The binder covers a surface where a strand, a short loop and a helix meet, forming a hydrophobic patch edged with charged side chains. This surface belongs to a ubiquitin-like domain-containing protein from Tremellomycetes, and the binder is a nanobody.

Target: MSERGSNPPEEKPKAEEPAADPNTLNIKITNTNNEEVFFKIKRTTKLNKLKSAYADRVGTDVASIRLLFDGHRILDHQTANDLDLEDGDAIEVQLEQVGGY

Starting design: QVQLQESGGGLVQAGGSLRLSCAASGRTVSDTDMGWFRKAPGKEREFVAAISADIVFTYYADSVKGRFAFSRDNAKNTVYLQMNSLKPEDTAVYYCVAAREPVLDLRSAESYDYWGQGTQVTVSS

Structure prediction before any mutation:
Amino acid sequence: MSERGSNPPEEKPKAEEPAADPNTLNIKITNTNNEEVFFKIKRTTKLNKLKSAYADRVGTDVASIRLLFDGHRILDHQTANDLDLEDGDAIEVQLEQVGGY
Amino acid sequence: QVQLQESGGGLVQAGGSLRLSCAASGRTVSDTDMGWFRKAPGKEREFVAAISADIVFTYYADSVKGRFAFSRDNAKNTVYLQMNSLKPEDTAVYYCVAAREPVLDLRSAESYDYWGQGTQVTVSS
């Protein structure tokens, strides 16, 4: 049984935040050094835009990285809805292969 | 249909601050990728800052990081560019911009369909 079904959702911070938008997710991007960057995205956001925002945040070339979810490469036009992402899910970022694996 | 009206420009001493405003009509700022570009005499248009509507993320040119802050006021349908620690090289006409469709490259002027008329910022040394 999932923890969500047995407990009221008091997990979200309360009064000082706007009401939760069910179409908005908090997504964690983790690199191979276990460094984490957090984004808030809409479920309909094309995830190539998330890749571009991550590259900008960490100061790298978007062409030098790829995003993976559940071990599978995220394709340019996929959205959080397409991948059934849930709030708090983690996406992995890896370097693109350029010559020496 | 989409109209952008800048205000808040002027003459300021180096080290000073200004806040630019851009009131939008015809589109909701919370749903729109928006930005600021600037043009100095004899130079190409330069990206200054942009905000993504669907990621909730703000982009800055390296030359302004830490000095400029881009923000939205959804209730007034207005975006702001707070400019601190101004330098003479910040002197330019500043343009508020907006995109018809969500954009991938928020740093590119070609991504934006709607341009304001511009507001002059002059920083004296």
């Amino acid at each position: 049984m999932s923890e969500r079904g047995s407990n009221p959702p008091e997990e979200k911070p309360k009064a000082e935040e706007p009401a939760a938008d069910p179409n908005t997710l908090n997504i964690k991007i983790t690199n191979t050094n276990n460094e984490e960057v957090f984004f808030k995205i809409k479920r309909t956001t094309k995830l190539n835009k998330l890749k571009s925002a991550y590259a900008d945040r960490v100061g790298t070339d978007v062409a030098s990285i790829r995003l993976l979810f559940d071990g599978h490469r995220i394709l340019d036009h996929q959205t959080a809805n397409d991948l059934d992402l849930e709030d708090g899910d983690a996406i992995e970022v890896q370097l693109e292969q350029v010559g020496g694996y | 249909q989409v109209q952008l009206q800048e205000s808040g420009g002027g003459l300021v001493q180096a080290g000073g601050s200004l806040r630019l405003s851009c009131a939008a009509s015809g589109r909701t700022v919370s749903d729109t990728d928006m930005g600021w570009f600037r043009k100095a005499p004899g130079k190409e248009r330069e990206f200054v800052a942009a905000i993504s509507a669907d990621i909730v993320f703000t982009y800055y040119a390296d030359s302004v990081k830490g000095r400029f802050a881009f923000s939205r006021d959804n209730a007034k349908n207005t975006v702001y560019l707070q400019m601190n620690s101004l330098k003479p090289e910040d002197t330019a006409v500043y343009y508020c911009v907006a995109a018809r469709e969500p954009v991938l490259d928020l740093r590119s002027a070609e991504s934006y369909d709607y341009w304001g008329q511009g507001t002059q910022v002059t920083v004296s040394s």

Residues are numbered sequentially along each chain, not by an antibody scheme. All structures and changes in binding here are computed, not measured at the bench. Each round alters the running best, initially the starting design, and only predicted improvements are carried forward.

Problem 1. Binder I55, in CDR2, nestles among target F39, I41, T45, K49, L50 and A53, while binder R107, in CDR3, forms a salt bridge with target D56. Were the binder to carry I55Q and R107V, how would it fare?

Solution. Likely worse than the starting design. No reliable pose emerges. Glutamine brings a polar group to a greasy patch and valine cannot form a salt bridge, so either replacement could be responsible.

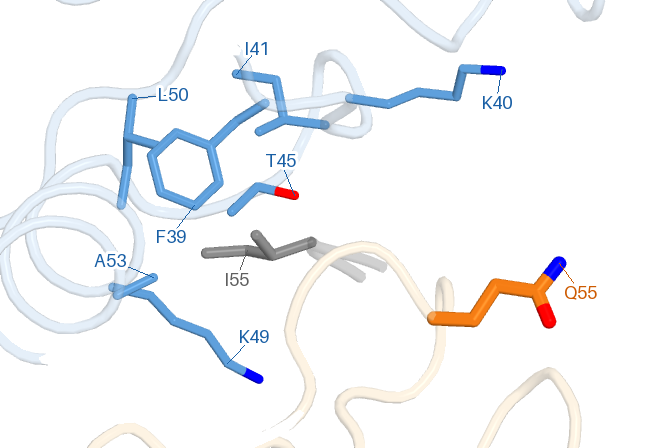
I55Q is laid onto the earlier pose near target F39, I41 and L50, with the old side chain gray, the new one orange and target residues blue. Dashes in these pictures mark polar contacts in a single prediction; only those that persist from model to model count as bonds in the text.

Problem 2. Binder I55 sits in the hydrophobic patch, and L104 in CDR3 rests against target N48 and K49. Assuming a variant with I55R and L104V were built, would it beat the running best?

Solution. Probably not; it is predicted to fall short. Its placement is uncertain. Burying arginine's charge may be costly, and the shorter valine may lose touch with the helix.

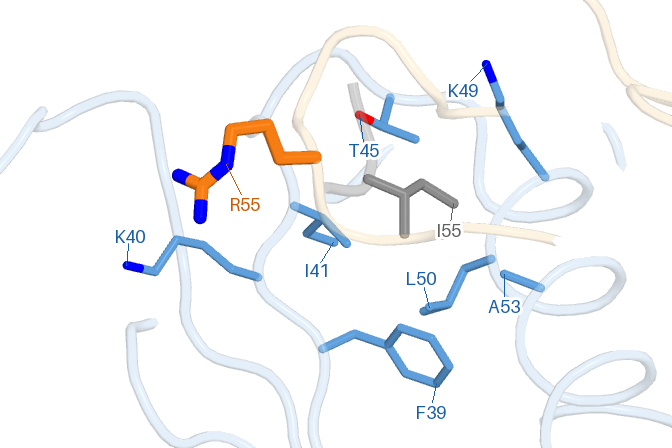
I55R is overlaid on the earlier pose beside target F39, I41, K49 and L50.

Problem 3. Binder D31, in CDR1, pairs with target K42, as binder R107 does with target D56. Is combining D31T with R107V harmful or helpful?

Solution. Harmful, by prediction. The binder finds no dependable pose. Each replacement removes a charge that complemented the target, though their separate costs are unknown.

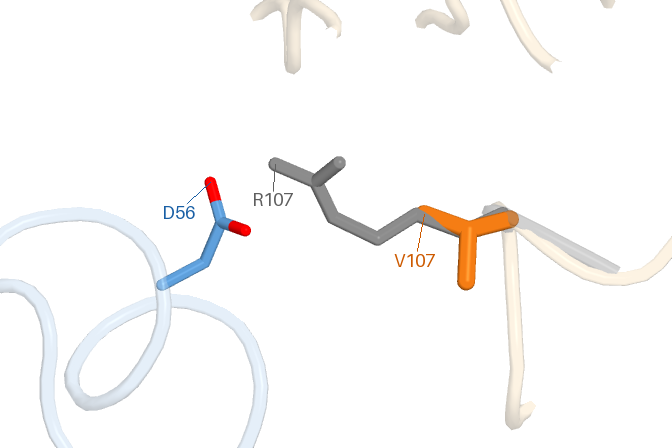
R107V is overlaid on the earlier pose beside target D56.

Problem 4. Binder Y59, in CDR2, lies against A53 and D56 on the target helix. Is binding enhanced by Y59W?

Solution. Yes, predicted binding is enhanced, and Y59W is kept. Tryptophan retains both contacts and hydrogen-bonds to target S52. Elsewhere, binder K65 gains a salt bridge with target D56 and binder L106 meets target K49, while binder I55 loses target F39. The broader ring probably covers the helix better.

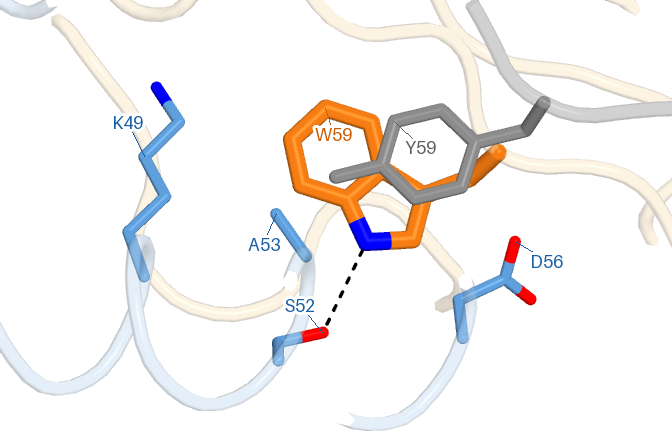
Y59W is shown with target K49, S52, A53 and D56.

Problem 5. The binder's own A53, in CDR2, only grazes target K42. With A53S, how would the binder fare against the running best?

Solution. Likely better, so A53S is carried forward. Serine still only brushes target K42, and the contacts do not explain the gain.

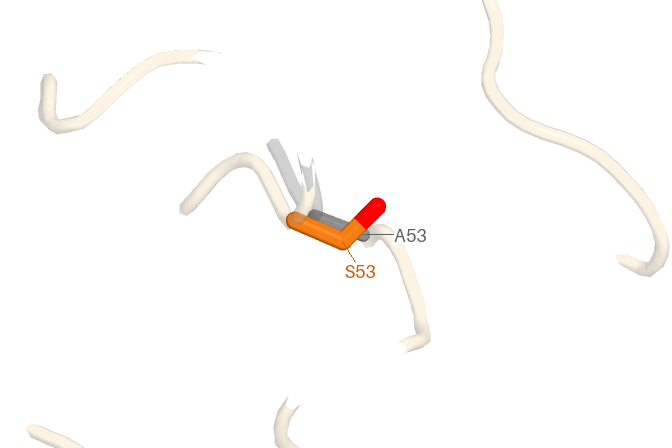
A53S is shown with no target residue near enough to draw.

Problem 6. Binder S52, in CDR2, hydrogen-bonds to target K49. If the S52F variant were built, would it outdo the running best?

Solution. Probably not; it is predicted to fall far short. No convincing pose is found. Phenylalanine lacks the hydroxyl for that bond and may be too bulky to fit beside the lysine.

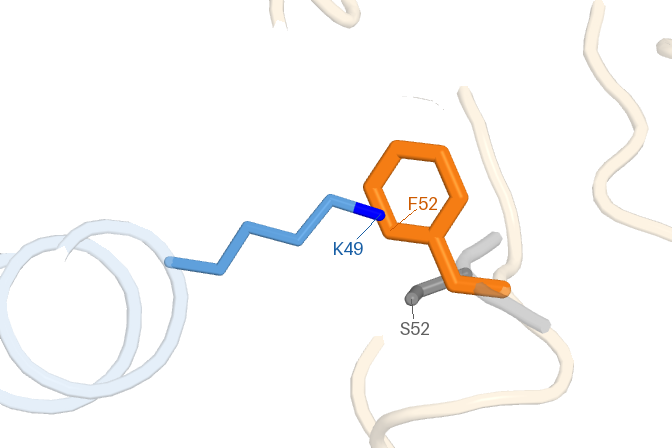
S52F is shown beside target K49.

Problem 7. Binder S30, in CDR1, has no steady contact with the target, whereas F57 in CDR2 leans on target F39, A53, D56 and R57. Are S30T and F57Y together harmful or helpful?

Solution. Helpful, as modelled, and both are kept. Tyrosine preserves the ring's contacts and adds hydrogen bonds to target D56 and the backbone of target R57. Binder T30 still makes no lasting contact. The new bonds are a plausible reason, but neither replacement is tested alone.

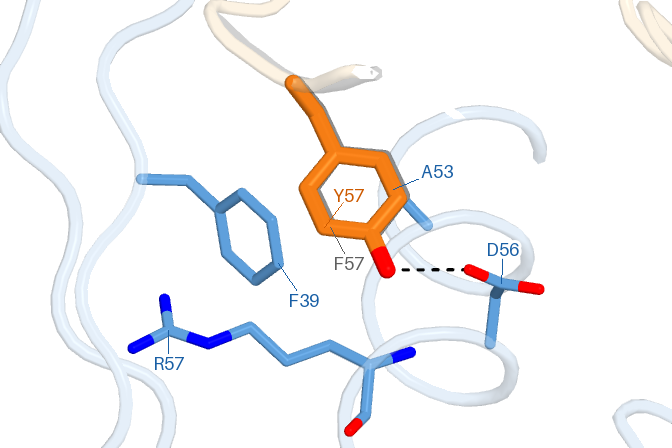
F57Y is shown among target F39, A53, D56 and R57.

Problem 8. Binder Y57 now touches target F39 and A53 and hydrogen-bonds to target D56 and R57. Does Y57I enhance binding?

Solution. No, predicted binding is greatly diminished. The pose becomes uncertain. Isoleucine is hydrophobic but has neither a flat ring nor a hydroxyl, suggesting that greasiness alone is insufficient here.

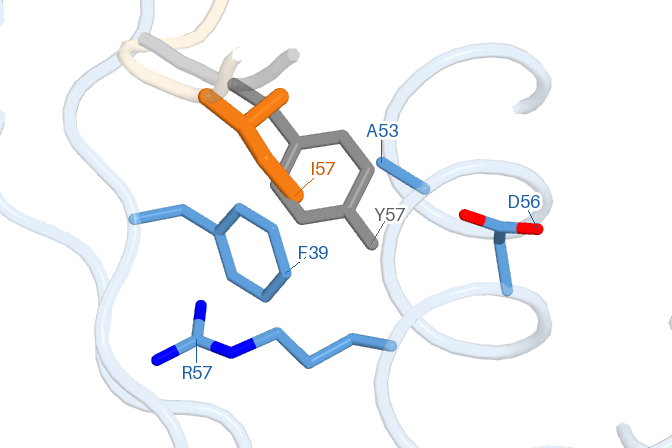
Y57I is shown with target F39, A53, D56 and R57.

Problem 9. Binder I55 contacts target F39, I41, T45, K49 and L50. Its neighbour V56 lies against target K40, their backbones hydrogen-bonded. Were the binder to carry I55L and V56I, how would it compare with the running best?

Solution. Likely far worse. Leucine keeps target F39, I41 and L50 and gains A53, but loses T45 and K49. Binder I56 behaves as valine did, and binder W59 gains contact with target S52. The fit may depend on exact side-chain shape, although the loss cannot be assigned to either replacement.

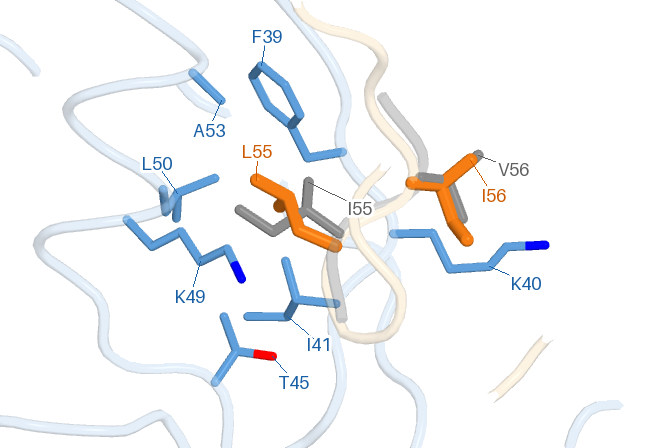
I55L and V56I are shown with target F39, K40, I41, T45, K49, L50 and A53.

Problem 10. Binder W59 covers target A53 and D56. Assuming W59N were made, would it beat the running best?

Solution. Probably not; it is expected to trail badly. No trustworthy pose results. Small, polar asparagine presumably cannot cover the helix as tyrosine or tryptophan does.

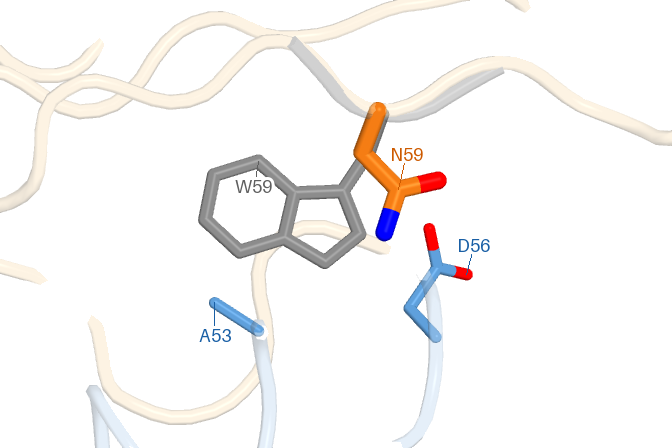
W59N is overlaid on the earlier pose near target A53 and D56.

Problem 11. Binder S53 makes only glancing contact with target K42. Is S53D harmful or helpful?

Solution. Harmful, according to the prediction. Yet aspartate forms a salt bridge with target K42, and binder I55 gains target A53, so the contacts do not account for the loss. Perhaps stripping water from another carboxylate, next to binder D54, costs more than the bridge returns.

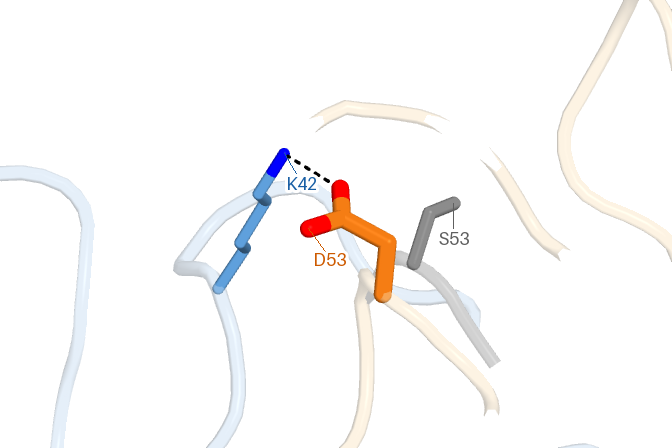
S53D is shown beside target K42.

Problem 12. Binder D54, in CDR2, rests against target K42, T45 and K49, with backbone hydrogen bonds to the first two and a salt bridge to the last. Binder L106, in CDR3, skims target K49. Is binding enhanced by D54Y with L106M?

Solution. No, it is predicted to be diminished. Tyrosine keeps the backbone bonds but loses target K49, which methionine only skims. Binder S53 gains a backbone hydrogen bond to target K42, and binder I55 reaches target A53. The lost salt bridge may outweigh these gains, though L106M could contribute.

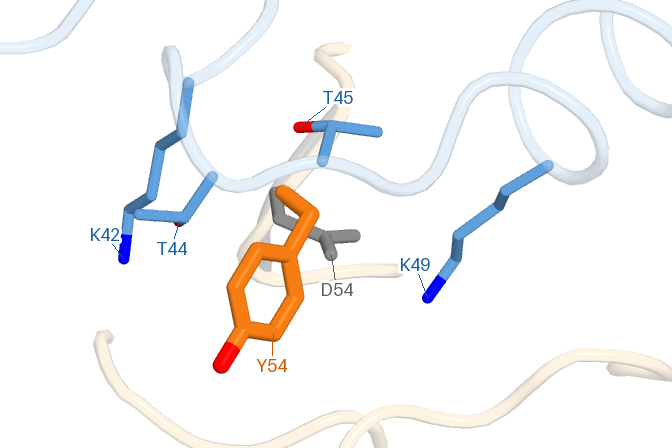
D54Y is shown with target K42, T44, T45 and K49.

Problem 13. Binder I55 is tucked against target F39, I41, T45, K49 and L50. How would a binder carrying I55K alone fare against the running best?

Solution. Likely far worse. The binder cannot be placed with confidence. Lysine would put a positive charge among hydrophobic residues and near target K49, both probably unfavorable.

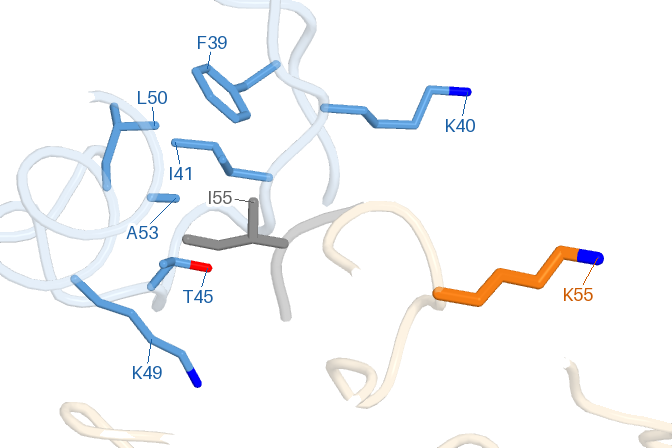
I55K is overlaid on the earlier pose among target F39, I41, K49 and L50.

Problem 14. Binder D54 has backbone hydrogen bonds with target K42 and T45 and pairs with target K49. If D54E were built, would it surpass the running best?

Solution. Probably not; the two are predicted to be about even, so aspartate stays. Glutamate retains the backbone bonds and salt bridge while lying less snugly against target K42 and K49, and binder I55 gains target A53. Charge seems to matter more than length here.

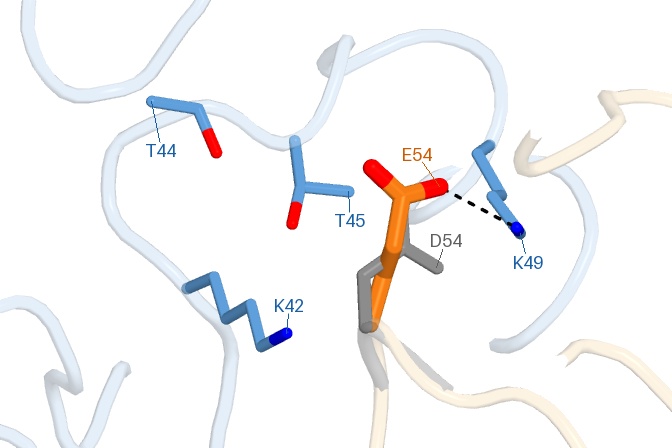
D54E is shown with target K42, T44, T45 and K49.

Problem 15. Binder R107 forms a salt bridge with target D56. Is R107K harmful or helpful?

Solution. Neither, by prediction, and arginine stays. Lysine makes the same bridge, which suggests that either positive side chain serves.

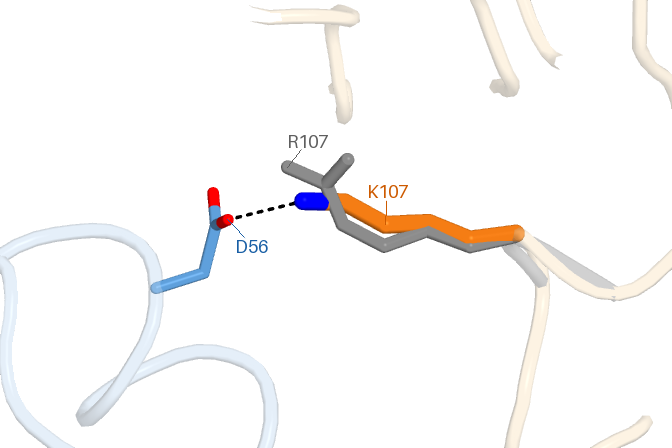
R107K is shown beside target D56, with the old binder laid onto the new pose.

Problem 16. Binder Y57 sets its ring against target F39, A53, D56 and R57, hydrogen-bonding to the last two. Is binding enhanced by Y57R?

Solution. No, computed binding is sharply diminished. No clear pose emerges. Arginine could in principle pair with target D56, but it gives up the aromatic ring and may be repelled by target R57.

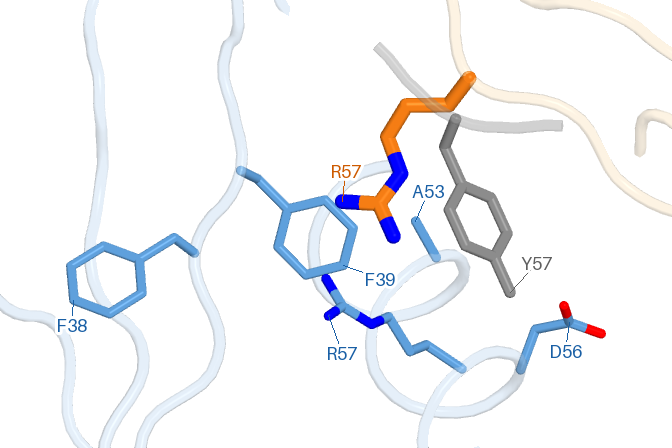
Y57R is overlaid on the earlier pose near target F39, A53, D56 and R57.

Problem 17. Binder D33, in CDR1, forms a salt bridge with target K49. Were the binder to carry D33K, how would it fare against the running best?

Solution. Likely far worse. The complex has no reliable arrangement. Reversing the charge probably turns attraction to target K49 into repulsion.

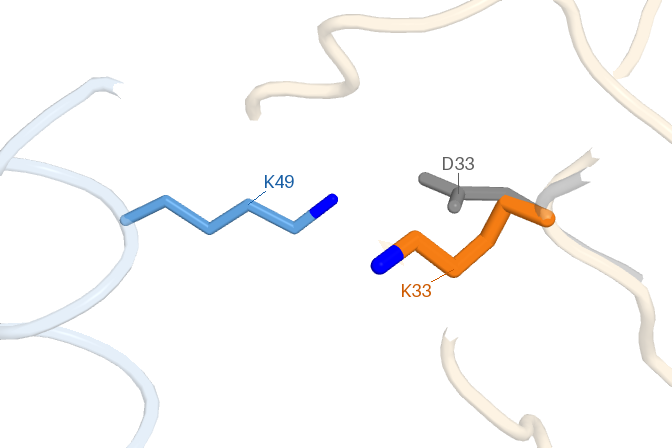
D33K is overlaid on the earlier pose beside target K49.

The best design overall comes from round 7. It carries S30T, A53S, F57Y and Y59W, has a confidently modelled interface, and is predicted to bind far better than the starting design.

Final design: QVQLQESGGGLVQAGGSLRLSCAASGRTVTDTDMGWFRKAPGKEREFVAAISSDIVYTWYADSVKGRFAFSRDNAKNTVYLQMNSLKPEDTAVYYCVAAREPVLDLRSAESYDYWGQGTQVTVSS

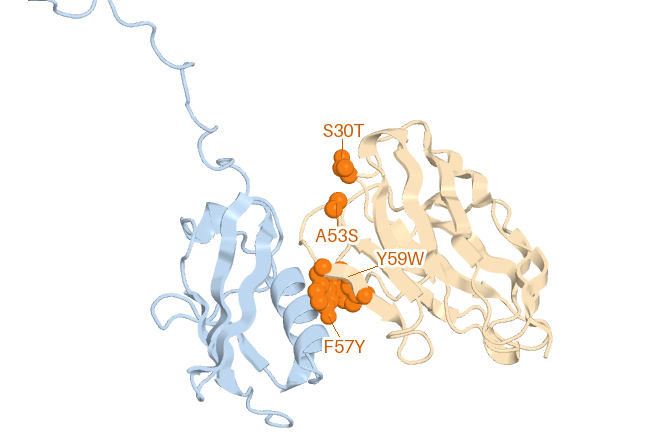
The whole final complex shows the target in pale blue and the binder in pale orange, with side chains that differ from the start as orange spheres.

The predictions favor a binder whose CDR2 carries most of the interface, with the backbone at positions 54 and 56 bonded to the target strand. They favor isoleucine at binder position 55 for the hydrophobic patch, and aromatic rings along the helix: tyrosine at 57, whose hydroxyl can add hydrogen bonds, and tryptophan at 59. Serine is preferred at binder position 53, for reasons the contacts leave open.

Around that core, the predictions favor matching the target's charges. Target K49 is met by binder D33, an acidic residue at 54 and a small serine at 52, with support from V103 and L104 in CDR3. Target D56 is met by arginine or lysine at binder position 107. In the binder, the changes to avoid are positive charge at 33, 55 or 57, bulk at 52, aspartate at 53, and loss of the ring at 57 or 59. Even conservative replacements at 55 and 56, made together, carry a large predicted cost.